Engineer: The target is the tRNA threonylcarbamoyladenosine biosynthesis protein TsaE: MPQLSGRRISDGLFFLSGGPFVSIVQDMKIKSDSEKTTRRIAAILAEEIVRTKKAREAFVVALQGDLGSGKSTFARGFIRGCGIKARVPSPSFLIYRRYSTRNPKFNFENIYHLDLYRLQKNAAANELKKLGWDEIVRGRNIVLIEWADKTRGLIPKNSMRVTFFYGREENERIISIKSRR

The starting nanobody, numbered sequentially along its chain, is: QVQLVESGGGLVQAGGSLRLSCAASGRTFSIYDMGWFRQAPGKEREIVGAIDFGDDDTYYADSVRGRVTISRDYAQNTVYLQMNSLKPEDTAVYYCAAGLGSDLSASRKSSGYDYWGQGTQVTVSS

Predicted structure:
């Protein structure tokens, strides 16, 4: 079913693929049948965000889901979709990585990729504050944060939440995208 | 949606080289797998090679292995097919294609591609 998989990616994101902007991307669910599909979904979303959002503060994307559910795969695709061509390693051991955008057409200066996997739930909020979380969310940044449920109180209410579920088939994932007003 | 325009075809003597270009216009060139196909008179369209979304992994058909190279220029939204050591059997109309296939097998088949150029003629004389 290779044609159906490619068409479903397109159909699931038709608001991104030449149609109107995703101003109504709320409560969307998208099936992904592979890591490549997950990276492509993330890249499409990222390219639309960097082209169309005007922010005086950070655009936060919170990634939630079980281990191996696709968060890191999505994060790599997303960062590539923001125009970053360098290798995108996992920040798991460093907690975060920062990428500077160098495209004057983008409304964002930096992309932060945080991974809270190694932090204890009761310590994650404190570690974010030590990293300068308040300044990061007030700046013109995109913030991509894995395991965001460890710090629910610090995630801005208007964040985009992306939740990953296992599907029926071994490589299938369900990607739930919810955006607040 | 993307529009594709091939160029660089022409007449070349056997043993020669030719570089085809595929200019893409429209949105999000960077998210597509890109493929090169060819069709000789009286034959079915066949893959020449492909370059995958993201990491730019390449695939080449056995009939051209070692003689062609596919590359992508993201700044100019262009895909190239460099062909060397050309043979008369390489004579065909060459097509550029863009697709959103989910795995490697999709990018190796014409059914995995959604957008196609109009083609450019390559003629290899002996």
């Amino acid at each position: 079913m290779p044609q159906l998989s490619g068409r479903r990616i397109s159909d699931g994101l038709f608001f991104l693929s030449g149609g109107p902007f995703v101003s109504i991307v709320q409560d969307m669910k998208i099936k992904s049948d592979s890591e490549k599909t997950t990276r492509r979904i993330a890249a499409i979303l990222a390219e639309e965000i960097v082209r169309t959002k005007k922010a005086r503060e950070a655009f936060v994307v919170a990634l939630q889901g079980d281990l191996g559910s696709g968060k890191s795969t999505f994060a790599r695709g997303f960062i590539r979709g923001c125009g970053i061509k360098a290798r995108v390693p996992s920040p798991s051991f460093l907690i975060y990585r920062r990428y500077s955008t160098r495209n004057p057409k983008f409304n964002f200066e930096n992309i932060y990729h945080l991974d809270l996997y190694r932090l204890q739930k009761n310590a994650a909020a404190n570690e974010l504050k030590k990293l300068g979380w308040d300044e990061i969310v007030r700046g013109r940044n995109i913030v991509l944060i894995e395991w965001a449920d460890k710090t629910r109180g610090l995630i801005p209410k208007n964040s985009m939440r992306v939740t990953f579920f296992y599907g029926r088939e071994e490589n299938e994932r369900i990607i739930s995208i919810k955006s607040r007003r | 949606q993307v529009q594709l325009v091939e160029s660089g075809g022409g007449l070349v003597q056997a043993g020669g080289s030719l570089r085809l270009s595929c200019a893409a216009s429209g949105r999000t060139f960077s998210i597509y797998d890109m493929g090169w196909f060819r069709q000789a008179p009286g034959k079915e369209r066949e893959i020449v090679g492909a370059i995958d979304f993201g990491d730019d992994d390449t695939y080449y058909a056995d009939s051209v292995r070692g003689r062609v190279t596919i590359s992508r220029d993201y700044a100019q939204n262009t895909v190239y097919l460099q062909m060397n050591s050309l043979k008369p059997e390489d004579t065909a109309v060459y097509y550029c294609a863009a697709g959103l296939g989910s795995d490697l097998s999709a990018s190796r088949k014409s059914s995995g591609y959604d957008y196609w150029g109009q083609g450019t003629q390559v003629t290899v004389s002996s």

Analyst: Every structure and binding outcome here comes from computation rather than measurement.

Engineer: What does mutating the binder's Gly54 to Glu, in CDR2, do?

Analyst: Predicted affinity rises. Gly54 offers only a backbone hydrogen bond to target Arg80. Glutamate keeps it and adds a side chain that lies against target Arg39 and forms a salt bridge. The binder shifts, costing its Phe53 some packing and its Ser102 a hydrogen bond, but the new charge pair appears to outweigh that. This variant becomes the working design.

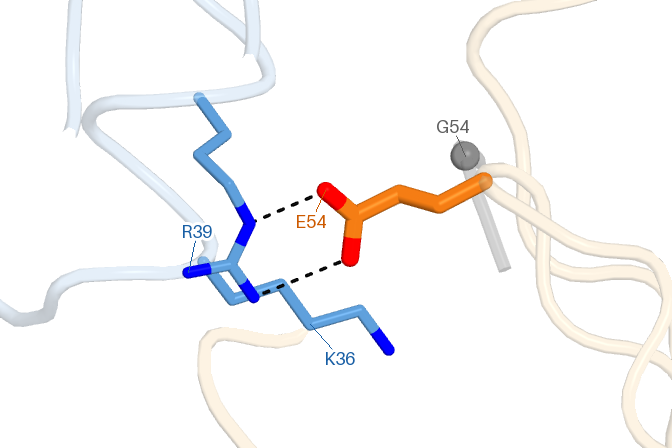
Binder Gly54 to Glu beside target Lys36 and Arg39, with the old residue gray, the new one orange and target residues blue. Dashes in these pictures mark polar contacts in a single prediction; the description keeps to bonds found in a majority of the models.

Engineer: How about the binder's Asp103 to Trp, in CDR3?

Analyst: Predicted binding is much weaker. Asp103 only grazes target Lys36, and the variant has no reliable placement on the target. A bulky, neutral ring may suit the surroundings of that lysine less well than a small acid.

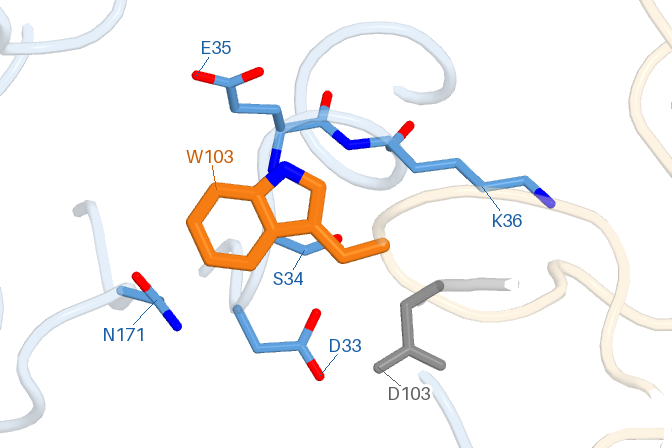
Binder Asp103 to Trp, overlaid on the earlier pose, near target Asp33, Ser34, Glu35 and Lys36.

Engineer: Suppose the binder takes Asp52 to Tyr in CDR2 and Tyr115 to Glu in CDR3.

Analyst: Predicted affinity falls sharply. Tyrosine cannot replace the salt bridge from Asp52 to target Lys36, while Tyr115 has no consistent contact to lose. With two mutations and no dependable pose, the cause stays open.

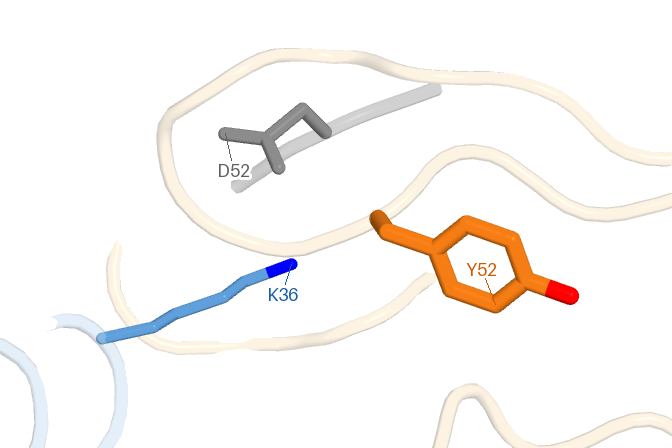
Binder Asp52 to Tyr beside target Lys36.

Engineer: And Gly101 to Gln in the binder's CDR3?

Analyst: That is predicted to diminish binding greatly. The backbone of Gly101 hydrogen-bonds to target Arg40. An added side chain may be awkward in this particular design, but the variant's placement is too uncertain to show why.

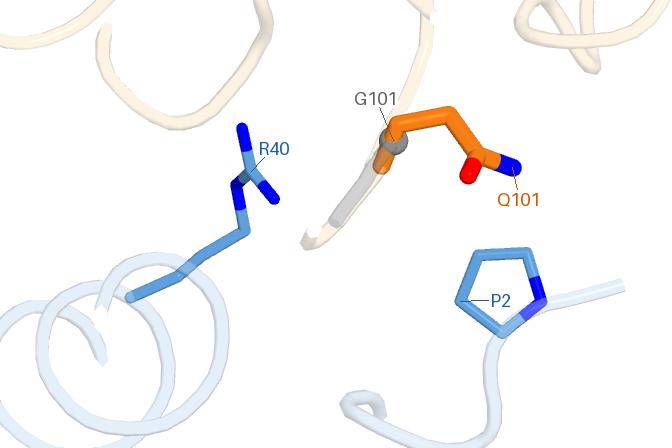
Binder Gly101 to Gln, overlaid on the earlier pose, with target Pro2 and Arg40.

Engineer: What about Leu100 to Trp with Asp103 to Glu, in the same binder loop?

Analyst: Predicted binding is far weaker. Leu100 rests against target Arg40 and hydrogen-bonds to it through the backbone, while Asp103 lies at the edge of target Lys36. Both replacements are larger and might crowd the loop, though no trustworthy pose emerges and their effects cannot be separated.

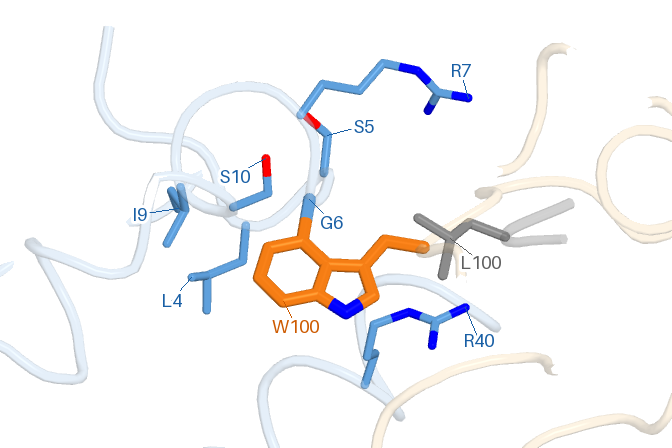
Binder Leu100 to Trp with target residues including Leu4, Arg7, Ile9 and Arg40.

Engineer: What happens with the binder's Asp56 to Leu in CDR2 and Leu104 to Val in CDR3?

Analyst: Predicted affinity rises sharply. Asp56 has no lasting contact, whereas leucine settles against target Arg80. Binder Glu54 gains packing and a salt bridge with that arginine too, and binder Phe53 regains target Arg39. Salt bridges from binder Arg27 to target Glu48 and binder Asp52 to target Lys36 are lost.

Arginine has a hydrocarbon stem as well as a charged tip, so a leucine and an acid can plausibly share it. Position 104 stays clear of the target, but neither mutation is tested alone. Both enter the working design.

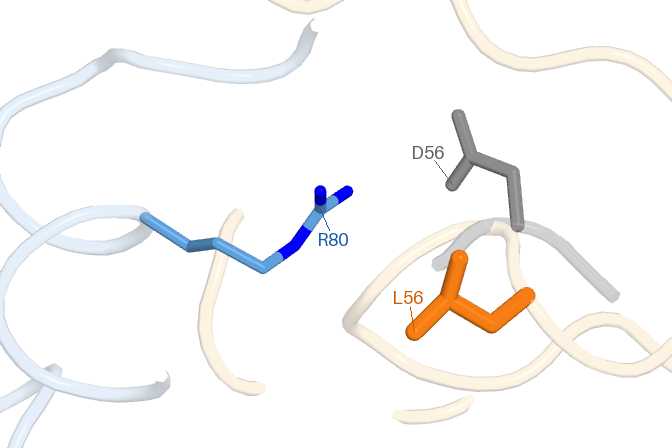
Binder Asp56 to Leu beside target Arg80, with the old binder overlaid on the new pose.

Engineer: On that background, what does the binder's Asp103 to Trp do?

Analyst: It is predicted to diminish binding substantially. Tryptophan does lean on target Lys36, and binder Asp52 recovers its salt bridge there. However, the binder moves: its Asp33 loses a salt bridge to that lysine, its Ser30 a hydrogen bond to target Glu47, and its Glu54 the packing against target Arg80. The local gain seems to cost more elsewhere.

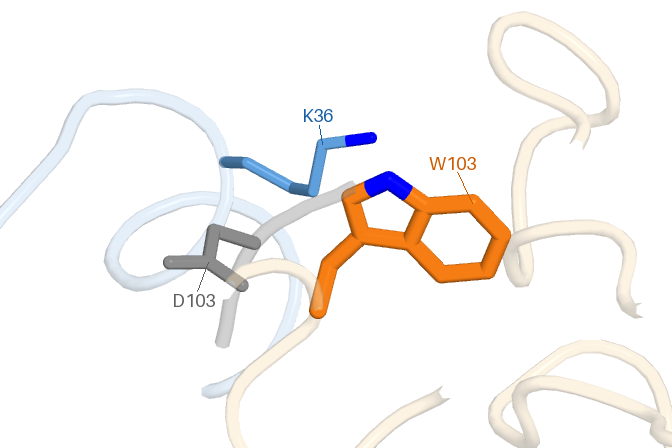
Binder Asp103 to Trp beside target Lys36.

Engineer: How do the binder's Asp57 to Tyr in CDR2 and Asp114 to Ile in CDR3 fare?

Analyst: Together they are predicted to boost binding. Neither position holds a steady contact before or after, so the effect looks indirect. The pose adjusts, binder Arg27 regains its salt bridge with target Glu48, and binder Ile31 reaches target Pro20. The contacts do not reveal which mutation matters, and the working design takes both.

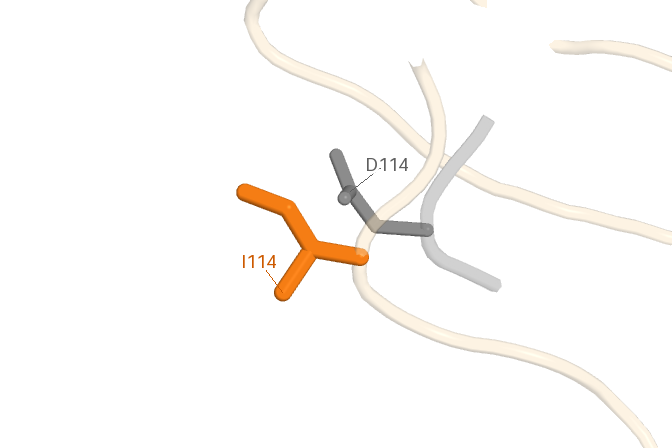
Binder Asp114 to Ile, with no target residue near enough to draw.

Engineer: What if the binder's CDR3 now combines Gly101 to Gln and Asp103 to Trp?

Analyst: Predicted affinity falls a long way. No credible pose shows what becomes of the backbone bond to target Arg40 or the light touch on target Lys36. Tryptophan is a suspect, given its two earlier results, but this pair does not isolate it.

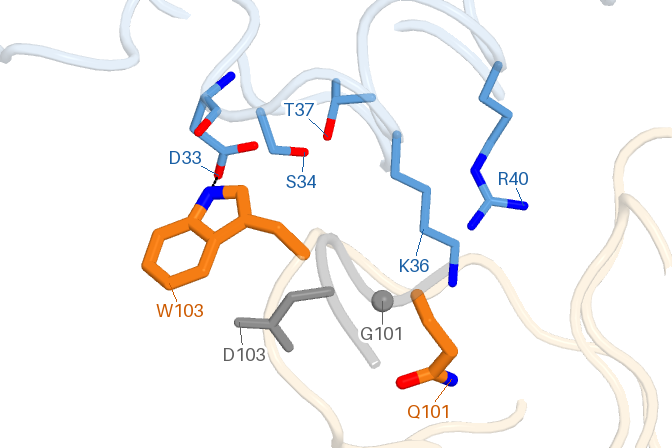
Binder Gly101 to Gln and Asp103 to Trp near target Asp33, Ser34, Lys36, Thr37 and Arg40.

Engineer: In the binder's CDR1, what about Thr28 to His with Ile31 to Trp?

Analyst: Predicted binding is much weaker. Thr28 only skims the target, while histidine packs along a target helix and hydrogen-bonds to its Glu47 and Glu48. Trp31 keeps isoleucine's contacts with target Ala43 and Ile44, trades packing on target Pro20 and Arg40 for Arg80 and Gly81, and also bonds to Glu47.

Meanwhile, binder Ser30 loses target Glu47, binder Glu54 loses its salt bridge to target Arg80, and binder framework Tyr74 leaves target Lys85. The new contacts probably displace more useful ones.

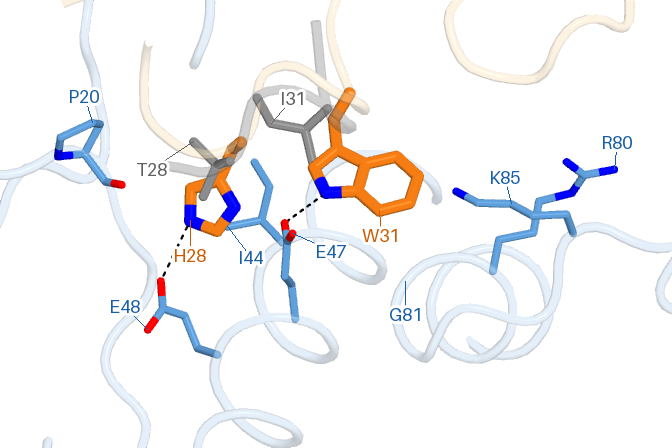
Binder Thr28 to His and Ile31 to Trp with target residues including Ile44, Glu47, Glu48 and Arg80.

Engineer: What does reverting the binder's Glu54 to Gly do?

Analyst: Predicted affinity falls steeply. Glutamate packs against and forms salt bridges with both target Arg39 and Arg80, whereas glycine scarcely reaches Arg80. The binder shifts, its Ile31 leaving target Pro20, and the return of its Asp52 salt bridge does not compensate. This single mutation supports Glu54 as an anchor.

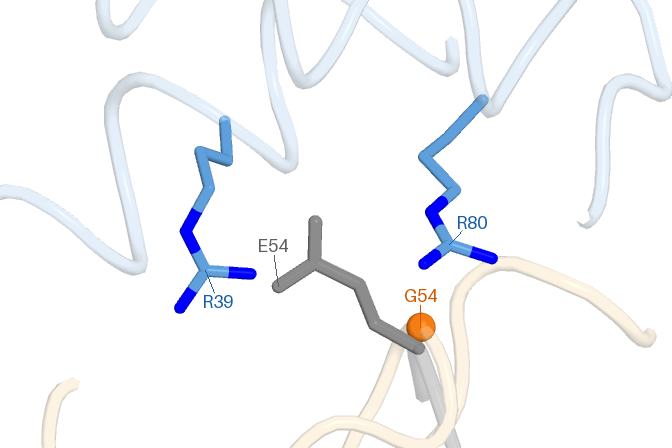
Binder Glu54 to Gly with target Arg39 and Arg80.

Engineer: And the binder's Gly26 to Lys in CDR1 with Glu54 to Arg in CDR2?

Analyst: The pair is predicted to diminish binding severely. Gly26 has no regular target partner, but position 54 would now put a positive charge beside two target arginines. Repulsion is a reasonable inference, though there is no reliable pose and the lysine may contribute.

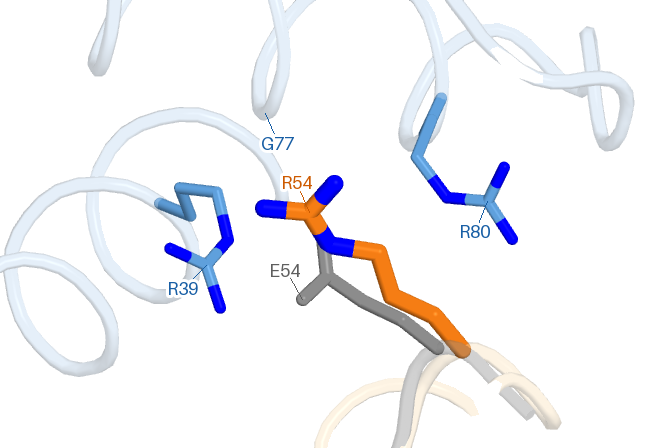
Binder Glu54 to Arg, overlaid on the earlier pose, near target Arg39, Gly77 and Arg80.

Engineer: Take the binder's Ile31 to Ala in CDR1 and Leu100 to Phe in CDR3.

Analyst: Predicted binding is far weaker. Both original side chains nestle against target Pro20 and Arg40, with Ile31 also covering target Ala43 and Ile44, and Leu100 target Phe15. Alanine could leave a gap and the rigid ring could fit poorly, but the variant cannot be placed well enough to tell.

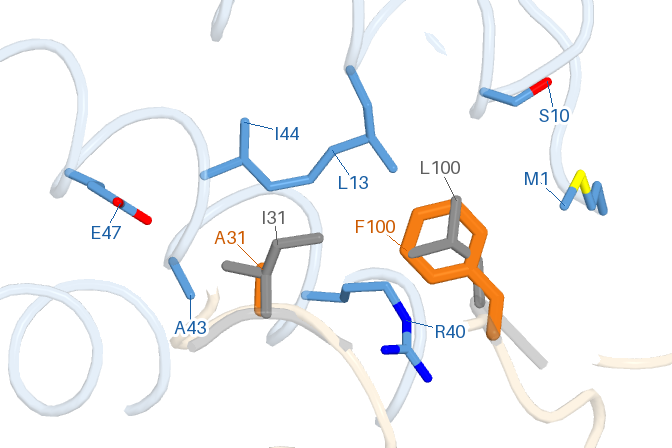
Binder Ile31 to Ala and Leu100 to Phe with target residues including Leu13, Arg40, Ala43 and Ile44.

Engineer: How does binder Gly101 to Gln behave alone in the current working design?

Analyst: Predicted affinity is essentially unchanged. Glutamine keeps the backbone bond to target Arg40. As the pose moves, binder Ser102 gains a hydrogen bond to target Asp33, while binder Ile31 loses some packing and binder Leu100 its backbone bond to Arg40. These may roughly cancel. Given the earlier result, tolerance here seems to depend on the rest of the binder. The working design keeps glycine.

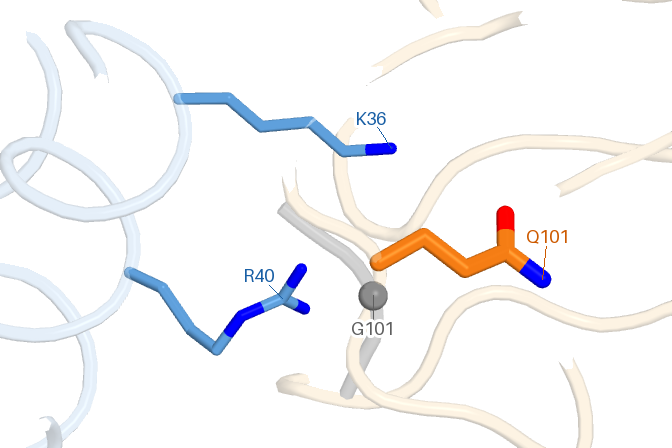
Binder Gly101 to Gln beside target Lys36 and Arg40.

Engineer: What about Phe53 to Tyr in the binder's CDR2?

Analyst: There is a large fall in predicted affinity. Phenylalanine lies across target Lys36, Arg39 and Arg40. Tyrosine adds a hydrogen bond to the Arg40 backbone but leaves Arg39. In the shifted pose, binder Glu54 stops packing against both its arginines and binder Ile31 loses target Pro20. Accommodating one hydroxyl may pull the neighbouring contacts out of position.

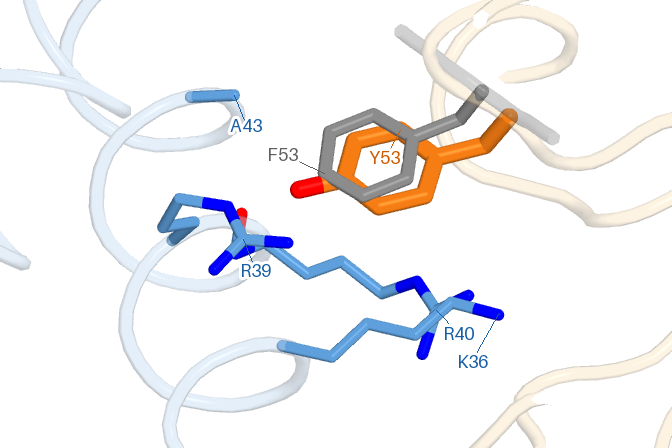
Binder Phe53 to Tyr with target Lys36, Arg39, Arg40 and Ala43.

Engineer: Suppose the binder has both Ile31 to Trp and Phe53 to Trp.

Analyst: Predicted binding is a great deal weaker. Trp53 keeps phenylalanine's partners and adds target Ala43 and Arg80. Trp31 reaches target Leu13 and Glu47 but gives up packing on Pro20, Arg40 and Ala43. The binder moves, losing its Ser30 bond to target Glu47 and its Glu54 salt bridge to target Arg80. The other Trp31 variant loses both as well, which suggests, without proving, that bulk at 31 is responsible.

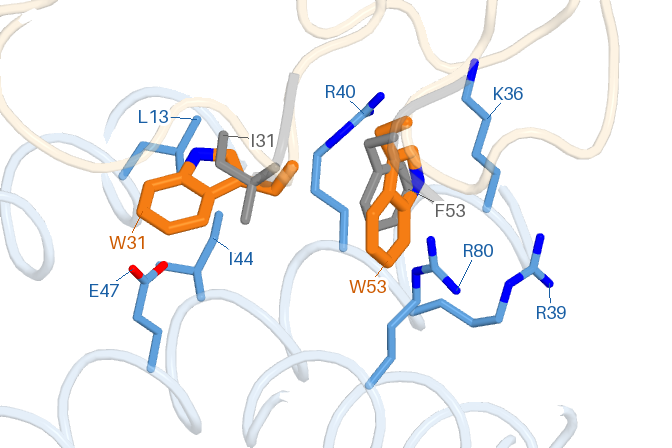
Binder Ile31 to Trp and Phe53 to Trp with target residues including Leu13, Arg39, Arg40, Glu47 and Arg80.

Engineer: And Leu100 to Arg in the binder's CDR3?

Analyst: That is predicted to diminish binding greatly. Leucine sits against target Phe15, Pro20 and Arg40, and the variant finds no convincing pose. A positive charge probably suits neither the nonpolar rings nor the neighbouring arginine.

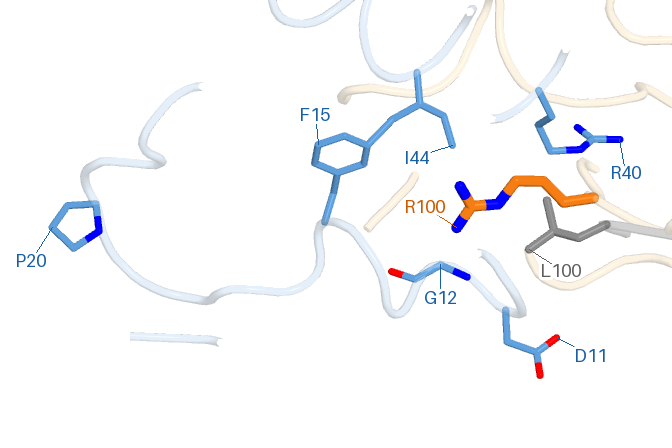
Binder Leu100 to Arg with target residues including Phe15, Pro20, Arg40 and Ile44.

Engineer: Which design comes out best overall?

Analyst: The working design carrying Gly54 to Glu, Asp56 to Leu, Asp57 to Tyr, Leu104 to Val and Asp114 to Ile. Its predicted binding is far stronger than the starting nanobody's, although confidence in the modelled interface is only moderate.

Its sequence is: QVQLVESGGGLVQAGGSLRLSCAASGRTFSIYDMGWFRQAPGKEREIVGAIDFEDLYTYYADSVRGRVTISRDYAQNTVYLQMNSLKPEDTAVYYCAAGLGSDVSASRKSSGYIYWGQGTQVTVSS

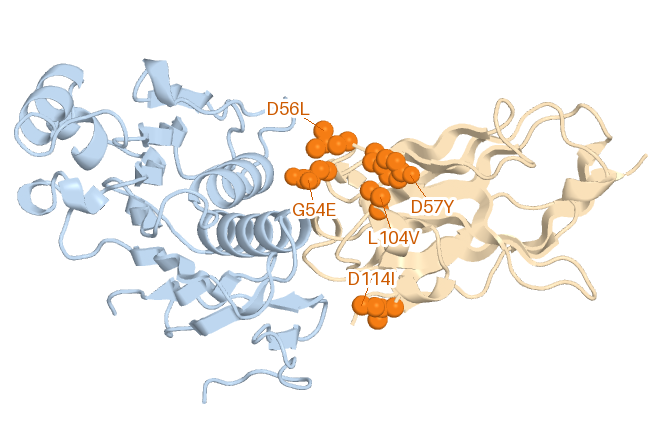
The whole final complex, with the target pale blue, the binder pale orange and side chains that differ from the start as orange spheres.

Engineer: What does this target want from a binder?

Analyst: The predictions favor acids and nonpolar packing around the target's helical Lys36, Arg39, Arg40 and Arg80. Binder Glu54 pairs with target Arg39 and Arg80, and binder Asp33 with target Lys36 and Arg40. The binder's Phe53 supplies a plain aromatic ring, and its Ile31 and Leu100 supply medium-sized aliphatic side chains against target Pro20 and Arg40. The backbones of binder positions 31, 100 and 101 all hydrogen-bond to that arginine, while binder Arg27 and Ser30 meet target Glu48 and Glu47.

They also favor uncharged replacements for the binder's unpaired aspartates at 56, 57 and 114, though that evidence comes only from paired mutations. They argue against Trp103, Tyr53, Arg100 and losing the acid at 54, and less directly against resizing Ile31. Extra contacts from larger side chains do not raise predicted affinity here when the surrounding salt bridges and packing give way.